The binder covers a patch of peptide deformylase from Spirochaetota where helices, a strand and several loops meet, mixing hydrophobic side chains with acidic ones. Binding and structures here are computed predictions, and nothing has been measured in an experiment.

Target sequence: MLNILTYGESILTEKANEITEFDQSLQRLIEEMHEAMQRDHGIGLAAPQVGTSKRLFIVGIDDEPLRVFINPHIVASSQETTELEEGCLSFPGLYFTVVRPLAVDIEAVDMHGKPFRISADGLLARVIQHEYDHLDGILFVDRVSPSKRKRALTHYGRMLKM

Starting binder, a nanobody: QVQLVESGGALVQPGGSLRLSCAASGFTFSIYRMRWYRQAPGKEREWVAAISTSGRTKTYEDSVKGRFTISRDDARNTVYLQMNSLKPEDTAVYYCAAIGYPFLGTTRDESGVQHWGQGTQVTVSS

The two are predicted to dock like this:
Amino acid sequence: MLNILTYGESILTEKANEITEFDQSLQRLIEEMHEAMQRDHGIGLAAPQVGTSKRLFIVGIDDEPLRVFINPHIVASSQETTELEEGCLSFPGLYFTVVRPLAVDIEAVDMHGKPFRISADGLLARVIQHEYDHLDGILFVDRVSPSKRKRALTHYGRMLKM
Amino acid sequence: QVQLVESGGALVQPGGSLRLSCAASGFTFSIYRMRWYRQAPGKEREWVAAISTSGRTKTYEDSVKGRFTISRDDARNTVYLQMNSLKPEDTAVYYCAAIGYPFLGTTRDESGVQHWGQGTQVTVSS
């Protein structure tokens, strides 16, 4: 069972590498990521969060089949934005409101290398954008104002001492 | 401002039934997992039931399985706990809780609770 890395690990702020091999080791990684996400009751997880520098994330919204996004590209974003409280498995217990596009179009490949494109809105669009950022080393604290970021990280640091 | 307001707590005889309601405001209710917890006098707060964002997956503490039913009505921003065959050991303050996204921890503890209600008293006594 994979361990989920927390804020402070350098891989979380690095750009992940494209996947070129669609083999059994990739399939096992996806299965292990799914188990780790379920253990911690998350609905999204990116490979850097489990110590793997690969352009891969998964989405497991309640009562829906697992979605796998490999080598993804967000190809369109709505002009409209929305606010939603986000958390992150790499920042246990930290939540705050983040503003993001309401909807996105994303292109990716599945675990067999087959291309697909979807248009997402609502919760799916929110999770996609959160997990996509991880592949570029962008954390949700980086999506708010510098002052809000400082307060969030100070709060998180206090929680770790408990 | 986020609020969770429980209601429906009462004094009831053993074997009776109650329905608790938890009205939510100030957040996008439909994307939150919801839970009920309870705290008896002198005891730690314990998990009772949980419901997924879609409402299709429901889980219960062993002692209440078959007697309690959790449900949600996203149009009314309300989560419910239907309590049947009540026993004296069900006496407690009942709290609803909203579970943040992404979520950490297990369904049994308070990990991942982002918002708490103020509680409603249920007393089961003859």

Numbering runs sequentially along each chain, not by an antibody scheme. All changes fall in the binder's loops, CDR1 to CDR3. Each mutant is built from and compared with the running best, initially the starting binder, and its changes are kept only if it comes out ahead.

## Mutant 1

What follows from I to P at position 31 and Y to E at position 32?

Prediction: The mutant comes out far behind. Binder I31 rests against target L84 and L123, and binder Y32 hydrogen-bonds to target E85, but the mutant cannot be placed reliably. Proline may distort CDR1, while glutamate may repel E85.

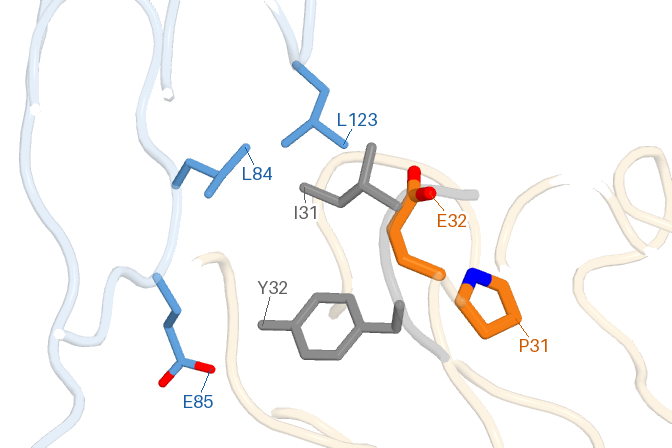
I to P at position 31 and Y to E at position 32 on the earlier pose, with old side chains gray, new ones orange and target L84, E85 and L123 blue. Dashes in these pictures mark polar contacts in a single prediction; only those that persist from model to model count as bonds in the text.

## Mutant 2

How does Q to K at position 114 fare?

Prediction: It is predicted to be damaging. In CDR3, Q114 hydrogen-bonds to target E85 and touches target Y95. Lysine leaves the docking uncertain, so an opposite charge is apparently no substitute for glutamine's fit.

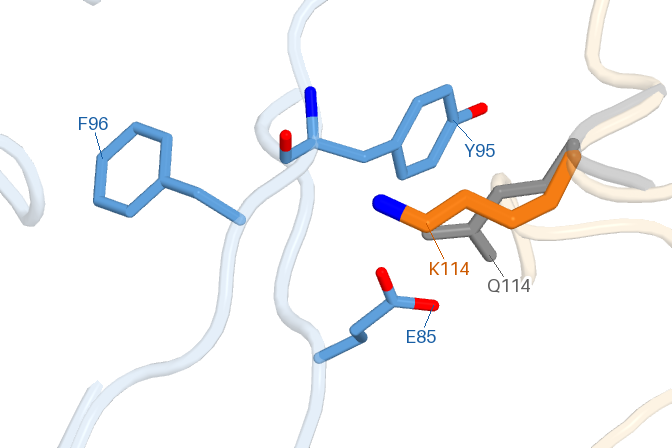
Q to K at position 114, overlaid on the earlier pose near target E85 and Y95.

## Mutant 3

What about R to M at position 33 with G to A at position 112?

Prediction: The pair comes out behind, with no dependable placement. Binder R33 forms a salt bridge with target D62 and hydrogen-bonds to the target H41 backbone, while binder G112 only grazes target Y95. Losing arginine's charge is a plausible cause, though neither change is tested alone.

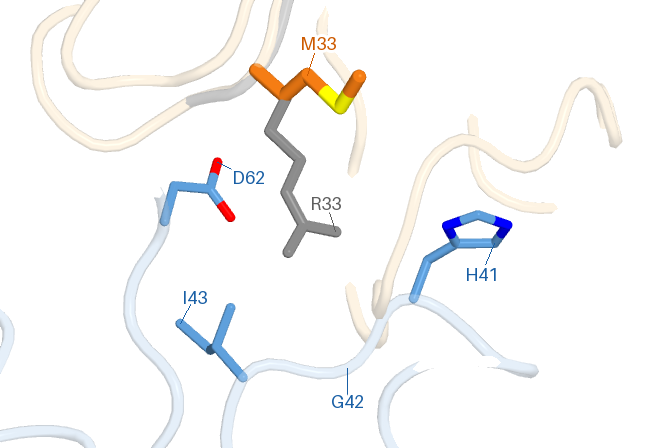
R to M at position 33, overlaid on the earlier pose near target H41 and D62.

## Mutant 4

What do Y to R at position 32 and F to W at position 103 do?

Prediction: Together they are predicted to be damaging. Binder Y32 hydrogen-bonds to target E85, and binder F103 leans on target H41. The mutant's contacts are too uncertain to show whether the flexible arginine or the bulkier ring is responsible.

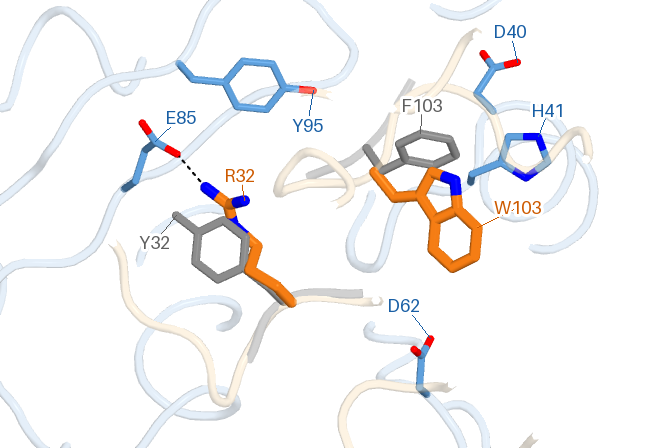
Y to R at position 32 and F to W at position 103, with target H41, E85 and Y95.

## Mutant 5

How do I to F at position 31 and T to L at position 106 fare?

Prediction: This mutant comes out ahead and becomes the running best. Binder F31 keeps isoleucine's contacts with target L84 and L123 and adds G122, suggesting that the ring covers this hydrophobic patch more fully. Binder T106 skims target H41, whereas L106 finds no stable partner. Binder P102 gains a backbone hydrogen bond with target I43, and binder L104 leaves target P92. Neither change can take sole credit.

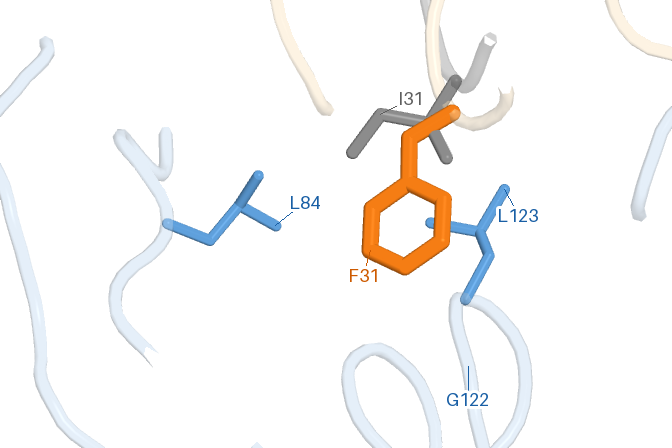
I to F at position 31, with target L84, G122 and L123.

## Mutant 6

What is the effect of Y to K at position 101?

Prediction: It is predicted to be severely damaging. This CDR3 tyrosine nestles among target I43, E86, V127 and H130, its backbone hydrogen-bonded to target G87. Lysine gives no trustworthy complex, probably because a thin, charged chain cannot replace a broad ring.

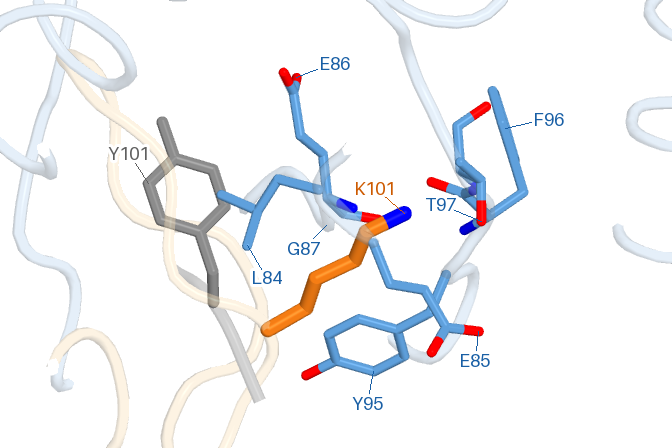
Y to K at position 101, overlaid on the earlier pose near target E85, E86 and G87.

## Mutant 7

What happens with Y to W at position 101 and H to K at position 115?

Prediction: The mutant comes out behind. Binder W101 keeps tyrosine's neighbours and also reaches target L123 and R126. Binder K115 replaces histidine's hydrogen bond to target E85 with a salt bridge. Elsewhere, contacts with target D62 and D63 rearrange. None of this clearly explains the decline, and a wider reach does not guarantee a better design.

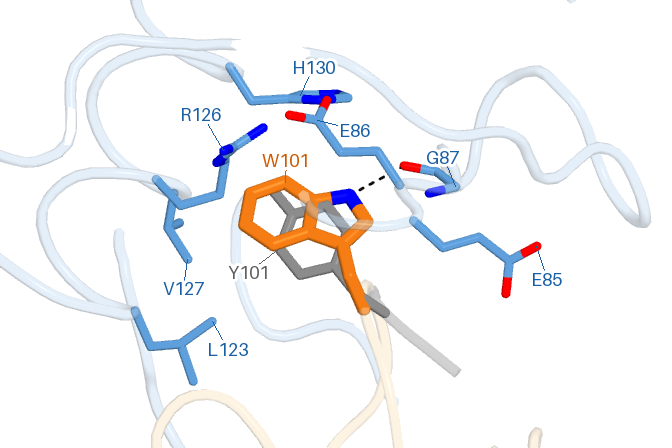
Y to W at position 101, with target G87, L123, R126, V127 and H130.

## Mutant 8

Where do Y to P at position 32 and S to K at position 52 lead?

Prediction: They come out far behind, leaving the binder's placement unresolved. Binder Y32 now lies against target L84, while binder S52 touches target D62 and hydrogen-bonds to D63. Proline may bend CDR1, or lysine may crowd CDR2 despite the acids nearby.

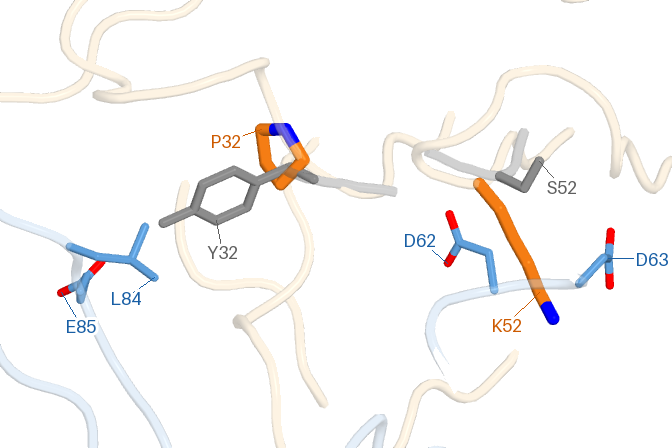
Y to P at position 32 and S to K at position 52, with target D62, D63 and L84.

## Mutant 9

How does Y to H at position 101 compare?

Prediction: Histidine is predicted to be highly damaging. Tyrosine's contacts with target I43, E86, V127 and H130 give way to an uncertain complex. A smaller, more polar ring seems unable to fill this pocket.

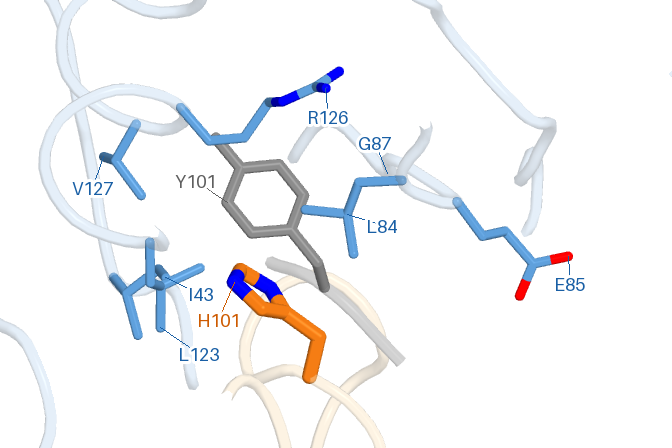
Y to H at position 101, with target I43, G87, L123 and V127.

## Mutant 10

What does Q to Y at position 114 bring?

Prediction: It comes out far behind. Glutamine fits against target E85 and Y95, hydrogen-bonding to the former, while tyrosine yields no reliable docking. Taken with the lysine result, this suggests a preference for a modestly sized, neutral amide.

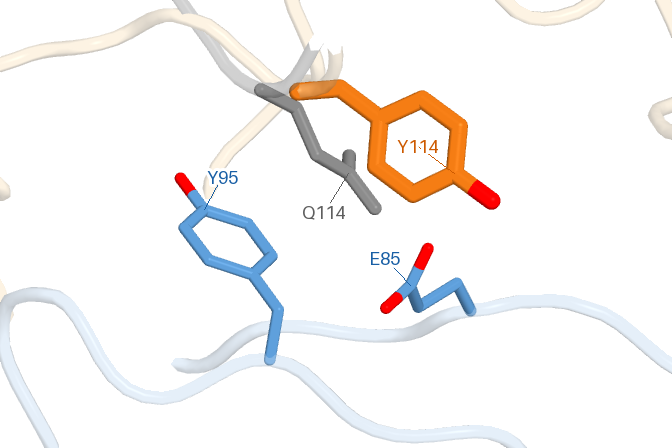
Q to Y at position 114, overlaid on the earlier pose near target E85 and Y95.

## Mutant 11

What follows from F to Y at position 103?

Prediction: The change is predicted to be strongly advantageous and joins the running best. Binder F103 by now only brushes target D40, H41 and Y95, whereas Y103 settles against target H41 and L89. In CDR1, T28 gains a hydrogen bond to the target E83 backbone, F31 reaches target T82, and R33 meets target L123. Binder S52 and T53 lose their contacts with the target's D62 and D63 loop. The added hydroxyl may favor a ring position that reseats the wider interface.

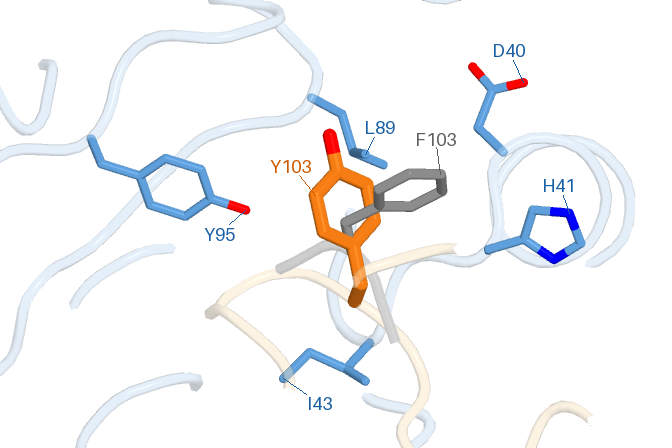
F to Y at position 103, with target D40, H41, L89 and Y95.

## Mutant 12

How does P to G at position 102 fare?

Prediction: It comes out far behind. Binder P102 sits against target G87, C88 and L89 and shares a backbone hydrogen bond with target I43. The glycine mutant has no convincing placement, perhaps because removing the ring costs both surface and CDR3 rigidity.

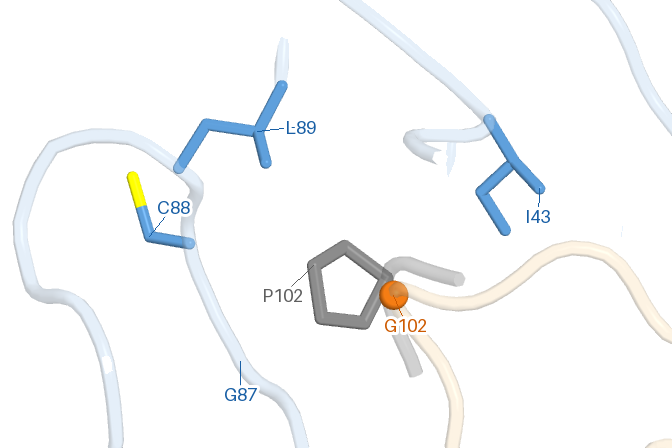
P to G at position 102, with target I43, G87, C88 and L89.

## Mutant 13

What if Y to F at position 101 accompanies P to G at position 102?

Prediction: The pair comes out behind, though by less than glycine alone. Binder F101 keeps most of tyrosine's neighbours but loses target I43 and the backbone bond to G87. Binder G102 retains its backbone bond to target I43 without proline's other contacts. Phenylalanine seems to soften the cost of glycine, but its effect alone is unknown.

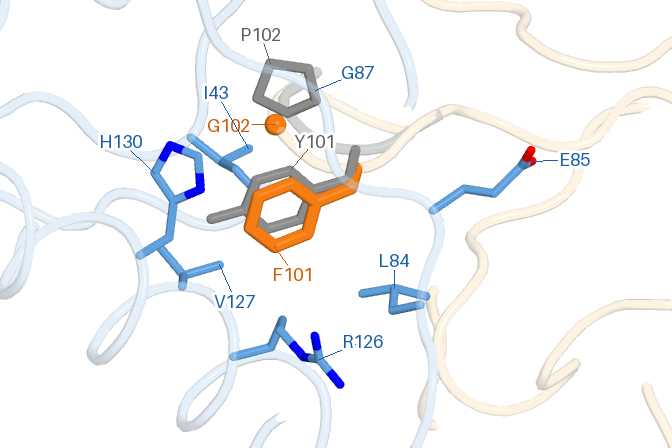
Y to F at position 101 and P to G at position 102, with target I43, G87 and H130.

## Mutant 14

What is the effect of T to L at position 107?

Prediction: It is predicted to be very damaging. Binder T107 scarcely meets target H41, and leucine makes no lasting contact, so local contacts do not explain the result. The CDR1 contacts gained with Y103 disappear and binder S52 returns to target D62 and D63, hinting at an indirect effect through CDR3's shape.

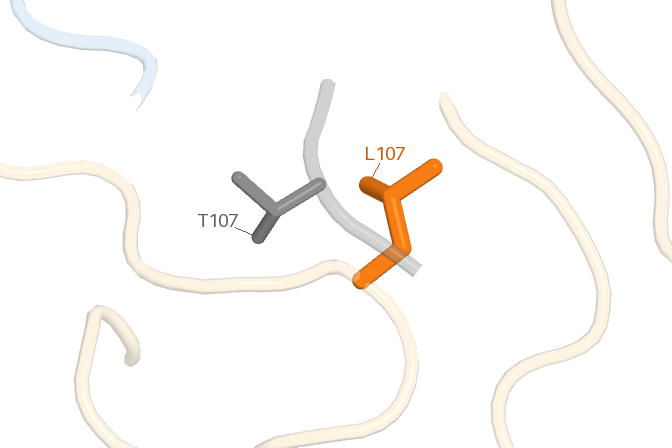
T to L at position 107, with the old binder overlaid on the new pose and no target residue close enough to draw.

## Mutant 15

What do Y to P at position 101 and L to S at position 104 do?

Prediction: They come out far behind, and the binder shifts. Backbone bonds to target G87 and H41 survive. However, proline keeps only target L123 from tyrosine's pocket, and serine loses leucine's packing against target H41 and I43. Backbone bonds alone appear insufficient.

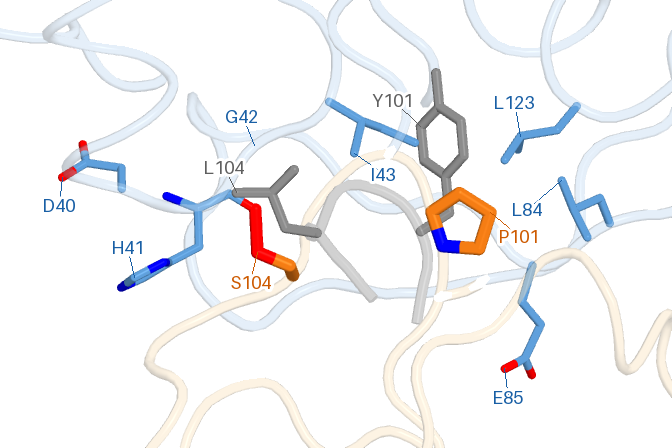
Y to P at position 101 and L to S at position 104, with target H41, I43 and L123.

## Mutant 16

How does T to K at position 53 compare?

Prediction: Lysine is predicted to be severely damaging. In CDR2, T53 makes only glancing contact with target L123, yet the mutant cannot be docked with confidence. The contacts give no clear reason, although a long, charged chain may not fit here.

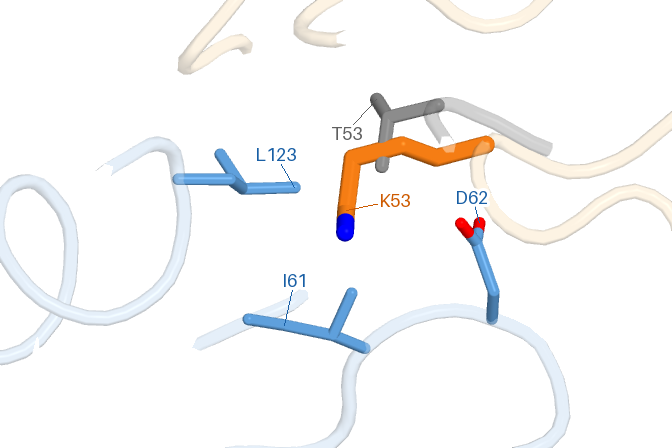
T to K at position 53, with target I61, D62 and L123.

## What the predictions favor

The best design overall is mutant 11, which comes out far ahead of the start in the prediction. It carries I to F at position 31, F to Y at position 103 and T to L at position 106.

Final sequence: QVQLVESGGALVQPGGSLRLSCAASGFTFSFYRMRWYRQAPGKEREWVAAISTSGRTKTYEDSVKGRFTISRDDARNTVYLQMNSLKPEDTAVYYCAAIGYPYLGLTRDESGVQHWGQGTQVTVSS

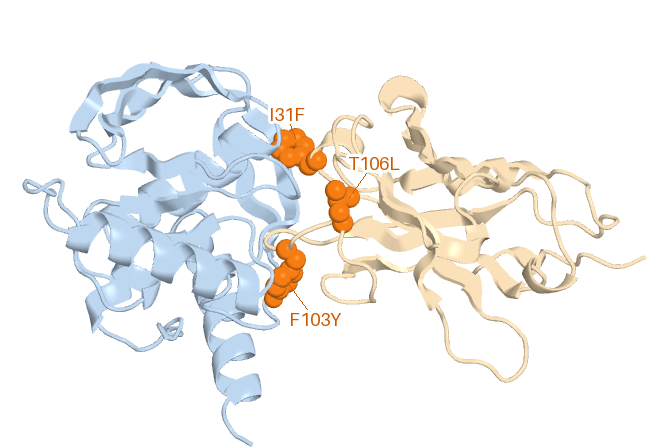
The final complex, with the target pale blue, the binder pale orange and side chains that differ from the start as orange spheres.

The predictions favor a CDR3 that combines close packing with backbone hydrogen bonds to target H41, I43 and G87. Its core is tyrosine at 101 in the pocket lined by target I43, L123, V127 and H130, followed by rigid proline at 102, tyrosine at 103 against target H41 and L89, and hydrophobic leucine at 104. In CDR1, aromatic F31 covers the patch around target L84 and L123.

Around this core, the favored design meets the target's acids with polar partners: binder R33 for target D62, binder T57 for target D63, and binder Q114 and H115 for target E85.

The predictions argue against adding lysine merely because the target has acidic residues, putting histidine or a nonaromatic side chain at 101, or loosening 102 with glycine. They also favor keeping the small threonines at binder positions 53 and 107, since a residue with little target contact is not necessarily free to change.